# Antibody recognition of a NIPSNAP domain

The starting design is an antibody Fv modelled against a NIPSNAP domain-containing protein from Mesorhizobium.

Target: MIYELRHYVPIEGMKDKMRERFARDSLPLFRKTGIKLMDFWETPDTGEIWYVVEWPSEEAVKKGWEDFVQTPEWKEIAARTEQDGPLSTSRGIVLKRPDFVKSEWPMPLHVPDHQ

Starting design: VH: EVQLVESGGGLVQPGGSLRLSCAASGFKFSSFEMNWVRQAPGKGLEWVGEIQPKVYSSTTHYAESVKGRFTISRDDSKNSLYLQMNSLKTEDTAVYYCARIHGPLMDLTSPERKDQPWGQGTTVTVSS VL: DIVMTQTPLSLSVTPGQPASISCKSSQSVKDNEGYDFLNWVLQKPGQSPQRLIYEASDRASGVPDRFSGSGSGTDFTLKISRVEAEDVGVYYCMQTLELPTFGQGTKLEIK

A model of the two together, with the target as the first chain:
């Protein structure tokens, strides 16, 4: 199993819009599209977002995000929410559990169906 | 329509100074890192420097050939990018372009990653 | 700095024939998620540069499908399946993993 740690920094003035999109649009769509969200955090002061996704392989990371952005649902969400440009910068890093760490994630994060 | 329009080019003597401007429209300028690229007569493209969005403290980086002589700044309220060029050399003679060039921080889910607008260029000639 | 080396530096192509341009980088331009930060840029005569390809193989907005990019890591190729008169100009590879650097350019002309 491969993990991806993602970090999102909101563009000036976009913090609340970024939070709202994650809560109402992105997280429900992650579950619907099979993106296996393991945990999700925000930085208390700056509103930066951090989350971890589990992937079956390194090759699956790029493919999974390519499939996600091609969904009609994401195209509609991005068109509606990014009329003034992107809400954040983002970057990701691929991680593996080292052999000296024996525990696994207990379960994927539960995301409610309705907001 | 997305546009980048450079201005401020001209003829200057070695050791002189010039300030270039780039006016942006048709996109949220404050969201993007911005770049200067130059092209000497009959030569290829050479990256000059970048300035990051305010969320990254508008941090600047420069090519070694211009470091210490050129300063990039931005005014997000005017959708404008600037290049202050000091201690000019004949080697700085070029057409100067501003461009929205995307690096690793570009959100991979954003439609904006497909576009890389460039301006029309402004000519700087450094000669005695 | 990452050095980008293009070959050939000049091409002369009969209209309708394919063209291929190689770009090699002095170090990998692949990030730790597997994305190659390799771009192909075209400068037509008398015009400003325009991006054709990003992430090694993805076409920019409005770019015809006769342009295709391939490769990974340090070795990249731009292909034009059928060259048209409007394709004349200078083609640059550019990496954006680190501070941007360009190849020397490949001038494409019609025979």
């Amino acid at each position: 199993m491969i993990y991806e740690l993602r970090h999102y920094v909101p563009i000036e003035g976009m913090k609340d819009k970024m939070r709202e999109r994650f809560a109402r649009d992105s997280l429900p769509l992650f579950r619907k599209t099979g993106i296996k969200l393991m945990d999700f955090w925000e930085t208390p002061d700056t509103g930066e977002i951090w989350y971890v996704v589990e992937w079956p392989s390194e090759e699956a990371v790029k493919k999974g995000w390519e499939d996600f952005v091609q969904t009609p649902e994401w195209k509609e969400i991005a068109a509606r929410t990014e009329q003034d440009g992107p809400l954040s910068t983002s970057r990701g890093i691929v991680l593996k559990r080292p052999d000296f760490v024996k525990s696994e994630w207990p379960m994927p994060l539960h995301v409610p169906d309705h907001q | 329509e997305v546009q980048l329009v450079e201005s401020g080019g001209g003829l200057v003597q070695p050791g002189g100074s010039l300030r270039l401007s780039c006016a942006a429209s048709g996109f949220k300028f404050s969201s993007f890192e911005m770049n200067w690229v130059r092209q000497a007569p009959g030569k290829g493209l050479e990256w000059v420097g970048e300035i990051q969005p305010k969320v990254y403290s508008s941090t600047t980086h420069y090519a070694e050939s211009v470091k210490g002589r050129f300063t990039i700044s931005r005014d997000d309220s005017k959708n404008s990018l600037y290049l202050q060029m000091n201690s000019l050399k004949t080697e700085d003679t070029a057409v100067y372009y501003c461009a929205r060039i995307h690096g690793p921080l570009m959100d991979l889910t954003s439609p904006e990653r497909k576009d890389q607008p460039w301006g029309q260029g402004t000519t700087v000639t450094v000669s005695s | 700095d990452i050095v980008m080396t293009q070959t050939p530096l000049s091409l002369s192509v009969t209209p309708g024939q394919p063209a291929s341009i190689s770009c090699k980088s002095s170090q990998s331009v692949k990030d730790n998620e597997g994305y190659d930060f390799l771009n192909w840029v075209l400068q037509k005569p008398g015009q400003s540069p325009q991006r054709l390809i990003y992430e090694a193989s993805d076409r920019a907005s409005g770019v015809p499908d006769r342009f295709s990019g391939s490769g990974s890591g340090t070795d990249f190729t731009l292909k034009i399946s059928r060259v048209e008169a409007e394709d004349v100009g200078v083609y640059y590879c550019m990496q954006t993993l680190e501070l941007p650097t360009f190849g020397q350019g490949t001038k494409l002309e019609i025979k």

All structures and binding outcomes here are computed, and none is measured. Numbering runs sequentially along each chain. Binder residues are marked VH or VL, and all others belong to the target.

CDR-H3 pairs its backbone with the target strand at S90 and reaches the helical residues W65, F68, V69 and W74. CDR-H1 and CDR-H2 lie against the region around I11, with CDR-H1 also meeting the loop at D84 and P86. CDR-L1 touches K62 and the strand from G92 to V94, while VL E33 forms a salt bridge with R6.

## 1. VH S110D

After VH S110D, the binder shows a large loss in predicted affinity relative to the starting design. The serine, in CDR-H3, hydrogen-bonds to E82, whereas the mutant cannot be placed reliably on the target. Aspartate probably fails because it replaces a hydrogen-bond donor with a negative charge facing another.

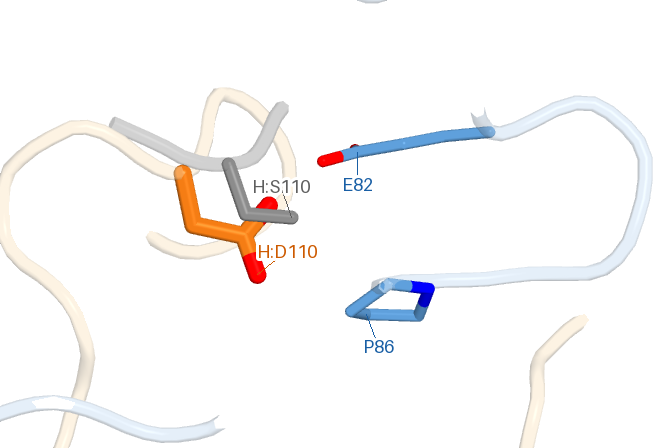
VH S110D near target E82 and P86, with the old side chain gray, the new one orange and target residues blue. In every panel, a dashed line is a polar contact in that particular model; the text goes by what most predictions agree on, which may be fewer bonds.

## 2. VH S31K

Given VH S31K, the binder is expected to bind the target far worse. The CDR-H1 serine rests against I11, and with lysine no dependable binding mode emerges. A charged group may be hard to accommodate beside this hydrophobic residue.

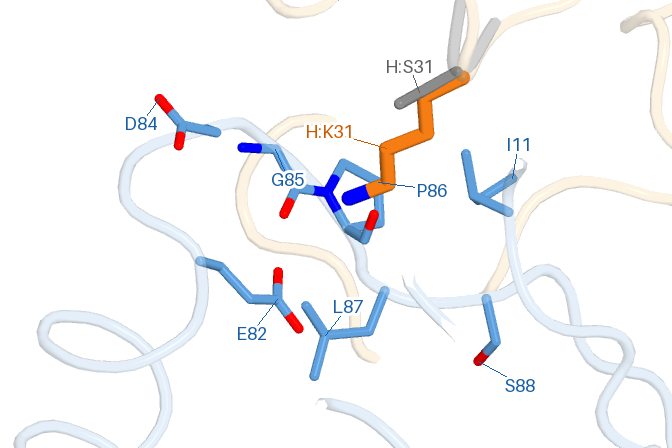
VH S31K, laid onto the earlier design's pose, near target I11, D84, G85 and P86.

## 3. VH D107H

The VH D107H mutant's predicted binding falls far short of the running best. The aspartate hydrogen-bonds to S90, although it lies close to the similarly charged E82. Histidine removes that charge but leaves the binder's placement uncertain. The aspartate's polar interactions apparently outweigh any repulsion, or the ring may not fit.

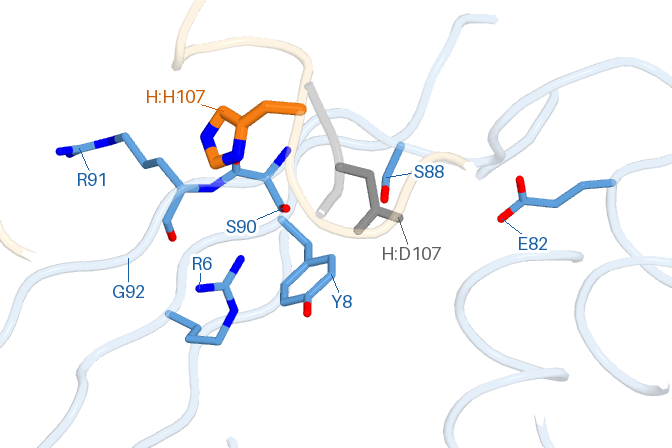
VH D107H, laid onto the earlier design's pose, near target R6, Y8, E82 and S90.

## 4. VH S110F

After VH S110F, modelled affinity drops steeply, and the starting design remains the running best. Phenylalanine cannot supply the serine's hydrogen bond to E82, and no reliable complex results. Together with the aspartate mutant, this suggests that the position needs a small, neutral donor.

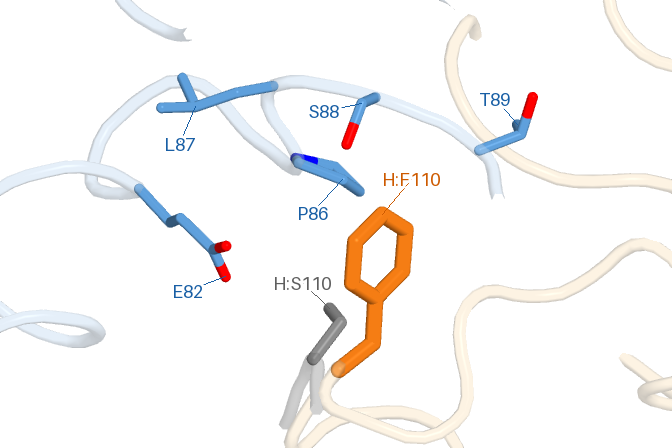
VH S110F near target E82, P86 and S88.

## 5. VL Y35F

Given VL Y35F, the binder is predicted to bind better, and the mutant becomes the running best. Either ring lies against the helical residue K62, so the hydroxyl seems dispensable. Nearby, VL E33 gains a hydrogen bond to the backbone of G92, which suggests that CDR-L1 settles more favorably against the strand.

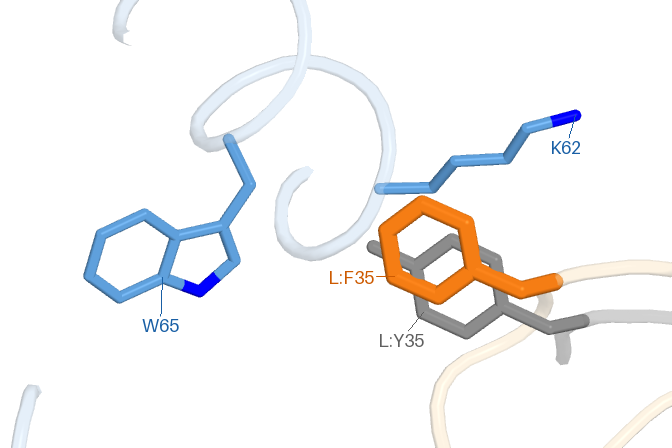
VL Y35F near target K62 and W65.

## 6. VH P53L

In predicted binding, the VH P53L mutant far outperforms the running best, and the mutation is carried forward. The CDR-H2 proline makes no consistent contact with the target, while leucine reaches I11. Covering this hydrophobic loop residue plausibly explains the gain. An unfavorable approach between VL D58 and target E66 also disappears, which may contribute.

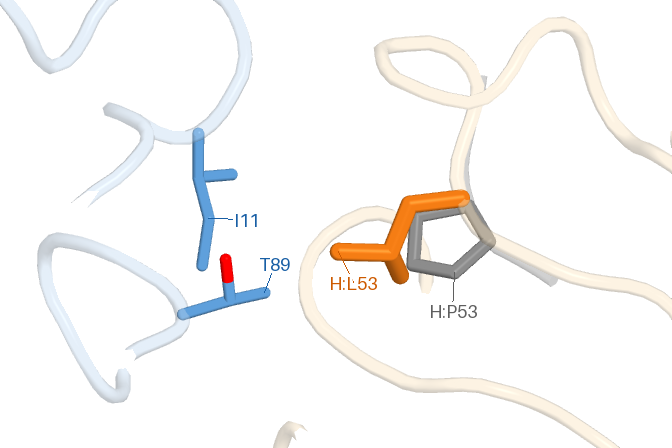
VH P53L near target I11 and T89.

## 7. VH Y56H

After VH Y56H, computed affinity is on a par with the running best, so tyrosine stays. Both residues lie against the strand residues V9 and T89 and hydrogen-bond to T89. The smaller ring appears to do the same work.

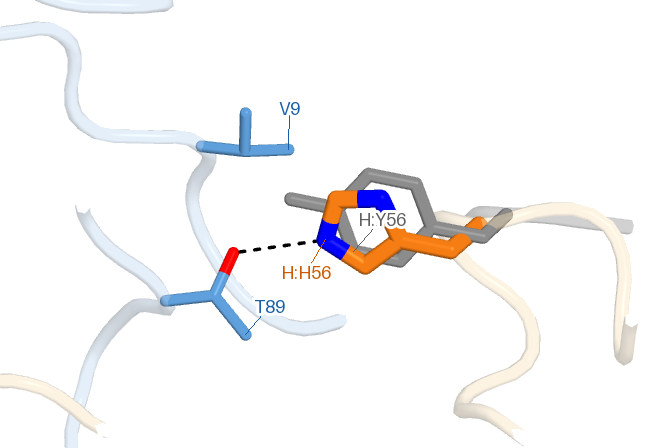
VH Y56H near target V9 and T89.

## 8. VH E112A

Given VH E112A, the binder is expected to bind better, and this mutant becomes the running best. The glutamate leans on G85 and P86, whereas alanine only grazes P86, so added contact cannot explain the result. The benefit may come from removing a negative charge beside a loop that already carries E82 and D84.

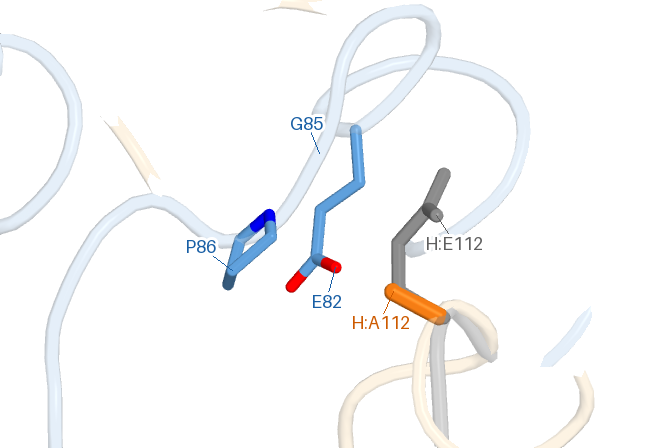
VH E112A near target E82, G85 and P86.

## 9. VH L105Q

The VH L105Q mutant's modelled binding parallels the running best, and leucine is retained. Glutamine gives up the contact with T89 but still touches R91, as VH P104 now does too. The hydrogen bond to S90 persists. Because it joins backbone to backbone, it probably depends little on which of these side chains is present.

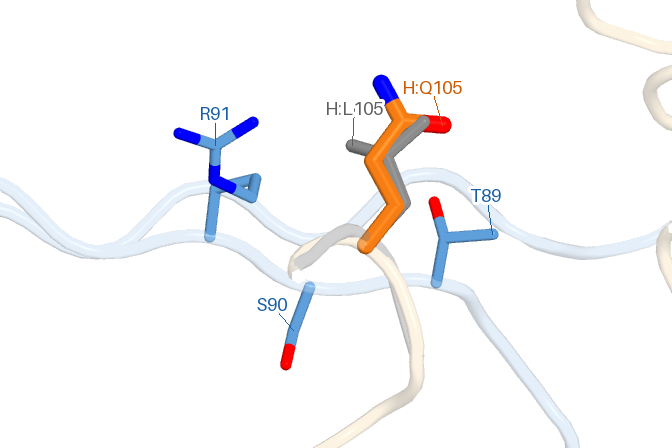
VH L105Q near target T89, S90 and R91.

## 10. VH Y56W

After VH Y56W, predicted affinity is about the same, and the mutation is not kept. Tryptophan preserves the contact with V9 and the hydrogen bond to T89, though it no longer nestles against that threonine. With histidine also tolerated, a ring capable of hydrogen bonding seems sufficient across these sizes.

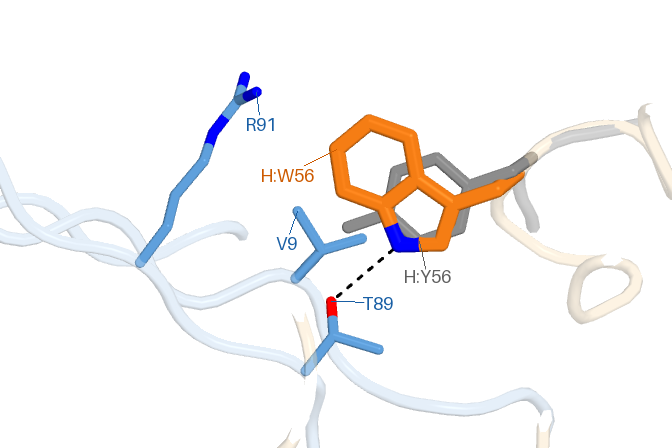
VH Y56W near target V9, T89 and R91.

## 11. VH T109F

Given VH T109F, the binder is predicted to bind worse, so threonine stays. It sits among W65, F68, V69 and W74, with its backbone hydrogen-bonded to W74. Phenylalanine keeps all of this and also reaches R6 and Y8, so the contacts alone do not explain the loss. The ring may crowd the pocket or disturb R6, the partner of VL E33.

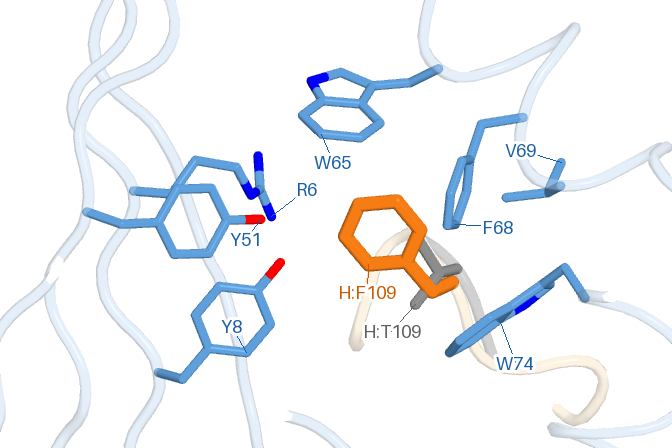
VH T109F among target R6, Y8, W65, F68, V69 and W74.

## 12. VL N32S

The VL N32S mutant matches the running best in computed binding and is not carried forward. Serine, like asparagine, hydrogen-bonds to the backbone of V94, and it adds a contact with I93. Either small polar side chain appears to satisfy this part of the strand.

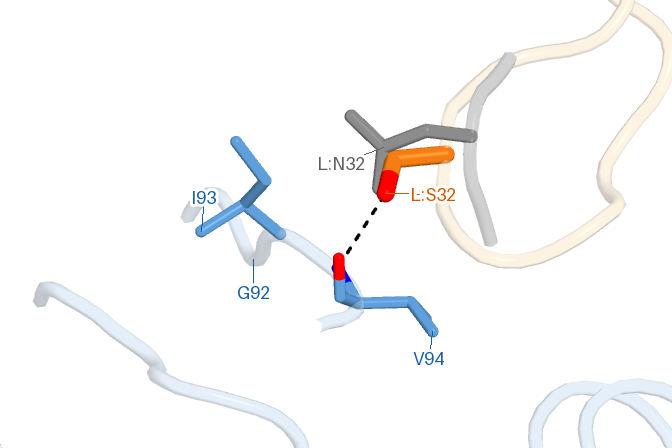
VL N32S near target G92, I93 and V94.

## 13. VH L108Y

After VH L108Y, expected affinity is level with the running best, which is unchanged. Leucine touches R6 and W65, while tyrosine keeps W65 and trades R6 for E66 and V69. Elsewhere, VH D107 loses a salt bridge to R21, VH T109 loses contact with W65, and VL E33 loses its hydrogen bond to G92. The new helix contacts may offset these losses.

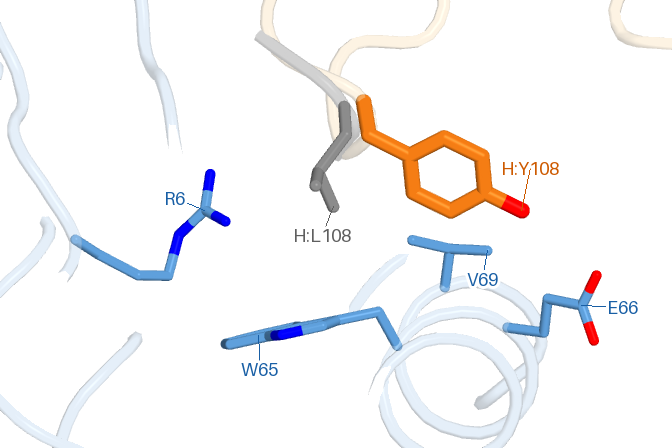
VH L108Y near target R6, W65, E66 and V69.

## 14. VH S31M

The VH S31M mutant's predicted binding is comparable to the running best, and serine remains. Methionine keeps the contact with I11 and extends to M14, D84 and G85 without evident benefit. Since a long side chain fits, lysine's earlier penalty more likely reflects charge than size, although that mutant had a different background.

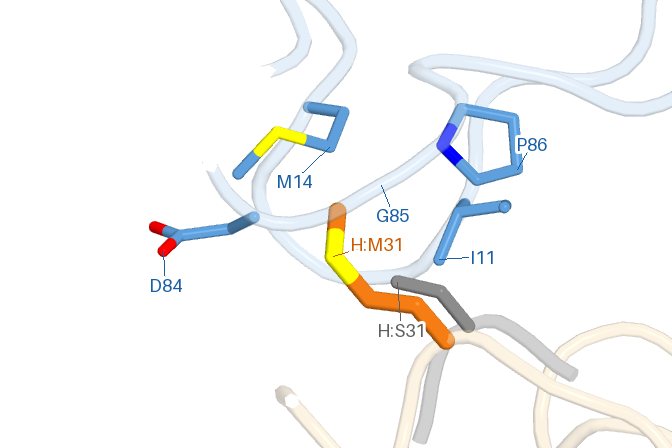
VH S31M near target I11, M14, D84 and G85.

## The final design and what the target wants

The best design combines VH P53L + VH E112A + VL Y35F and is predicted to bind far better than the start, with a confidently modelled interface.

Final design: VH: EVQLVESGGGLVQPGGSLRLSCAASGFKFSSFEMNWVRQAPGKGLEWVGEIQLKVYSSTTHYAESVKGRFTISRDDSKNSLYLQMNSLKTEDTAVYYCARIHGPLMDLTSPARKDQPWGQGTTVTVSS VL: DIVMTQTPLSLSVTPGQPASISCKSSQSVKDNEGFDFLNWVLQKPGQSPQRLIYEASDRASGVPDRFSGSGSGTDFTLKISRVEAEDVGVYYCMQTLELPTFGQGTKLEIK

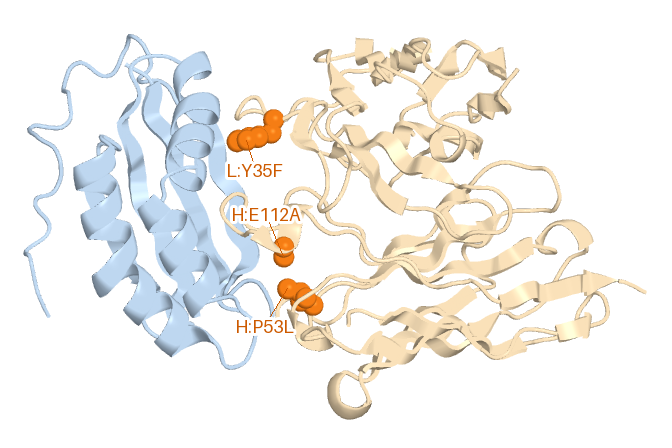
The whole final complex, with the target pale blue, the binder pale orange and the side chains that differ from the start as orange spheres.

The predictions favor a CDR-H3 held by precise polar contacts: serine at VH 110 for E82, aspartate at VH 107 for S90 and R21, and backbone pairing between VH 105 and S90. Compact threonine at VH 109 suits the aromatic pocket. Around this core, they favor leucine at VH 53 against I11, phenylalanine at VL 35 against K62, and small, neutral alanine at VH 112.

There is more latitude at VH 56, which accepts several hydrogen-bonding rings, and at VL 32, which takes either small polar residue tried. VH 105 also tolerates glutamine, VH 108 tyrosine and VH 31 methionine.

The predictions disfavor acidic side chains at VH 110 and VH 112, lysine at VH 31, histidine at VH 107, and phenylalanine at VH 109 or VH 110. On this surface, touching more target residues does not by itself raise predicted affinity.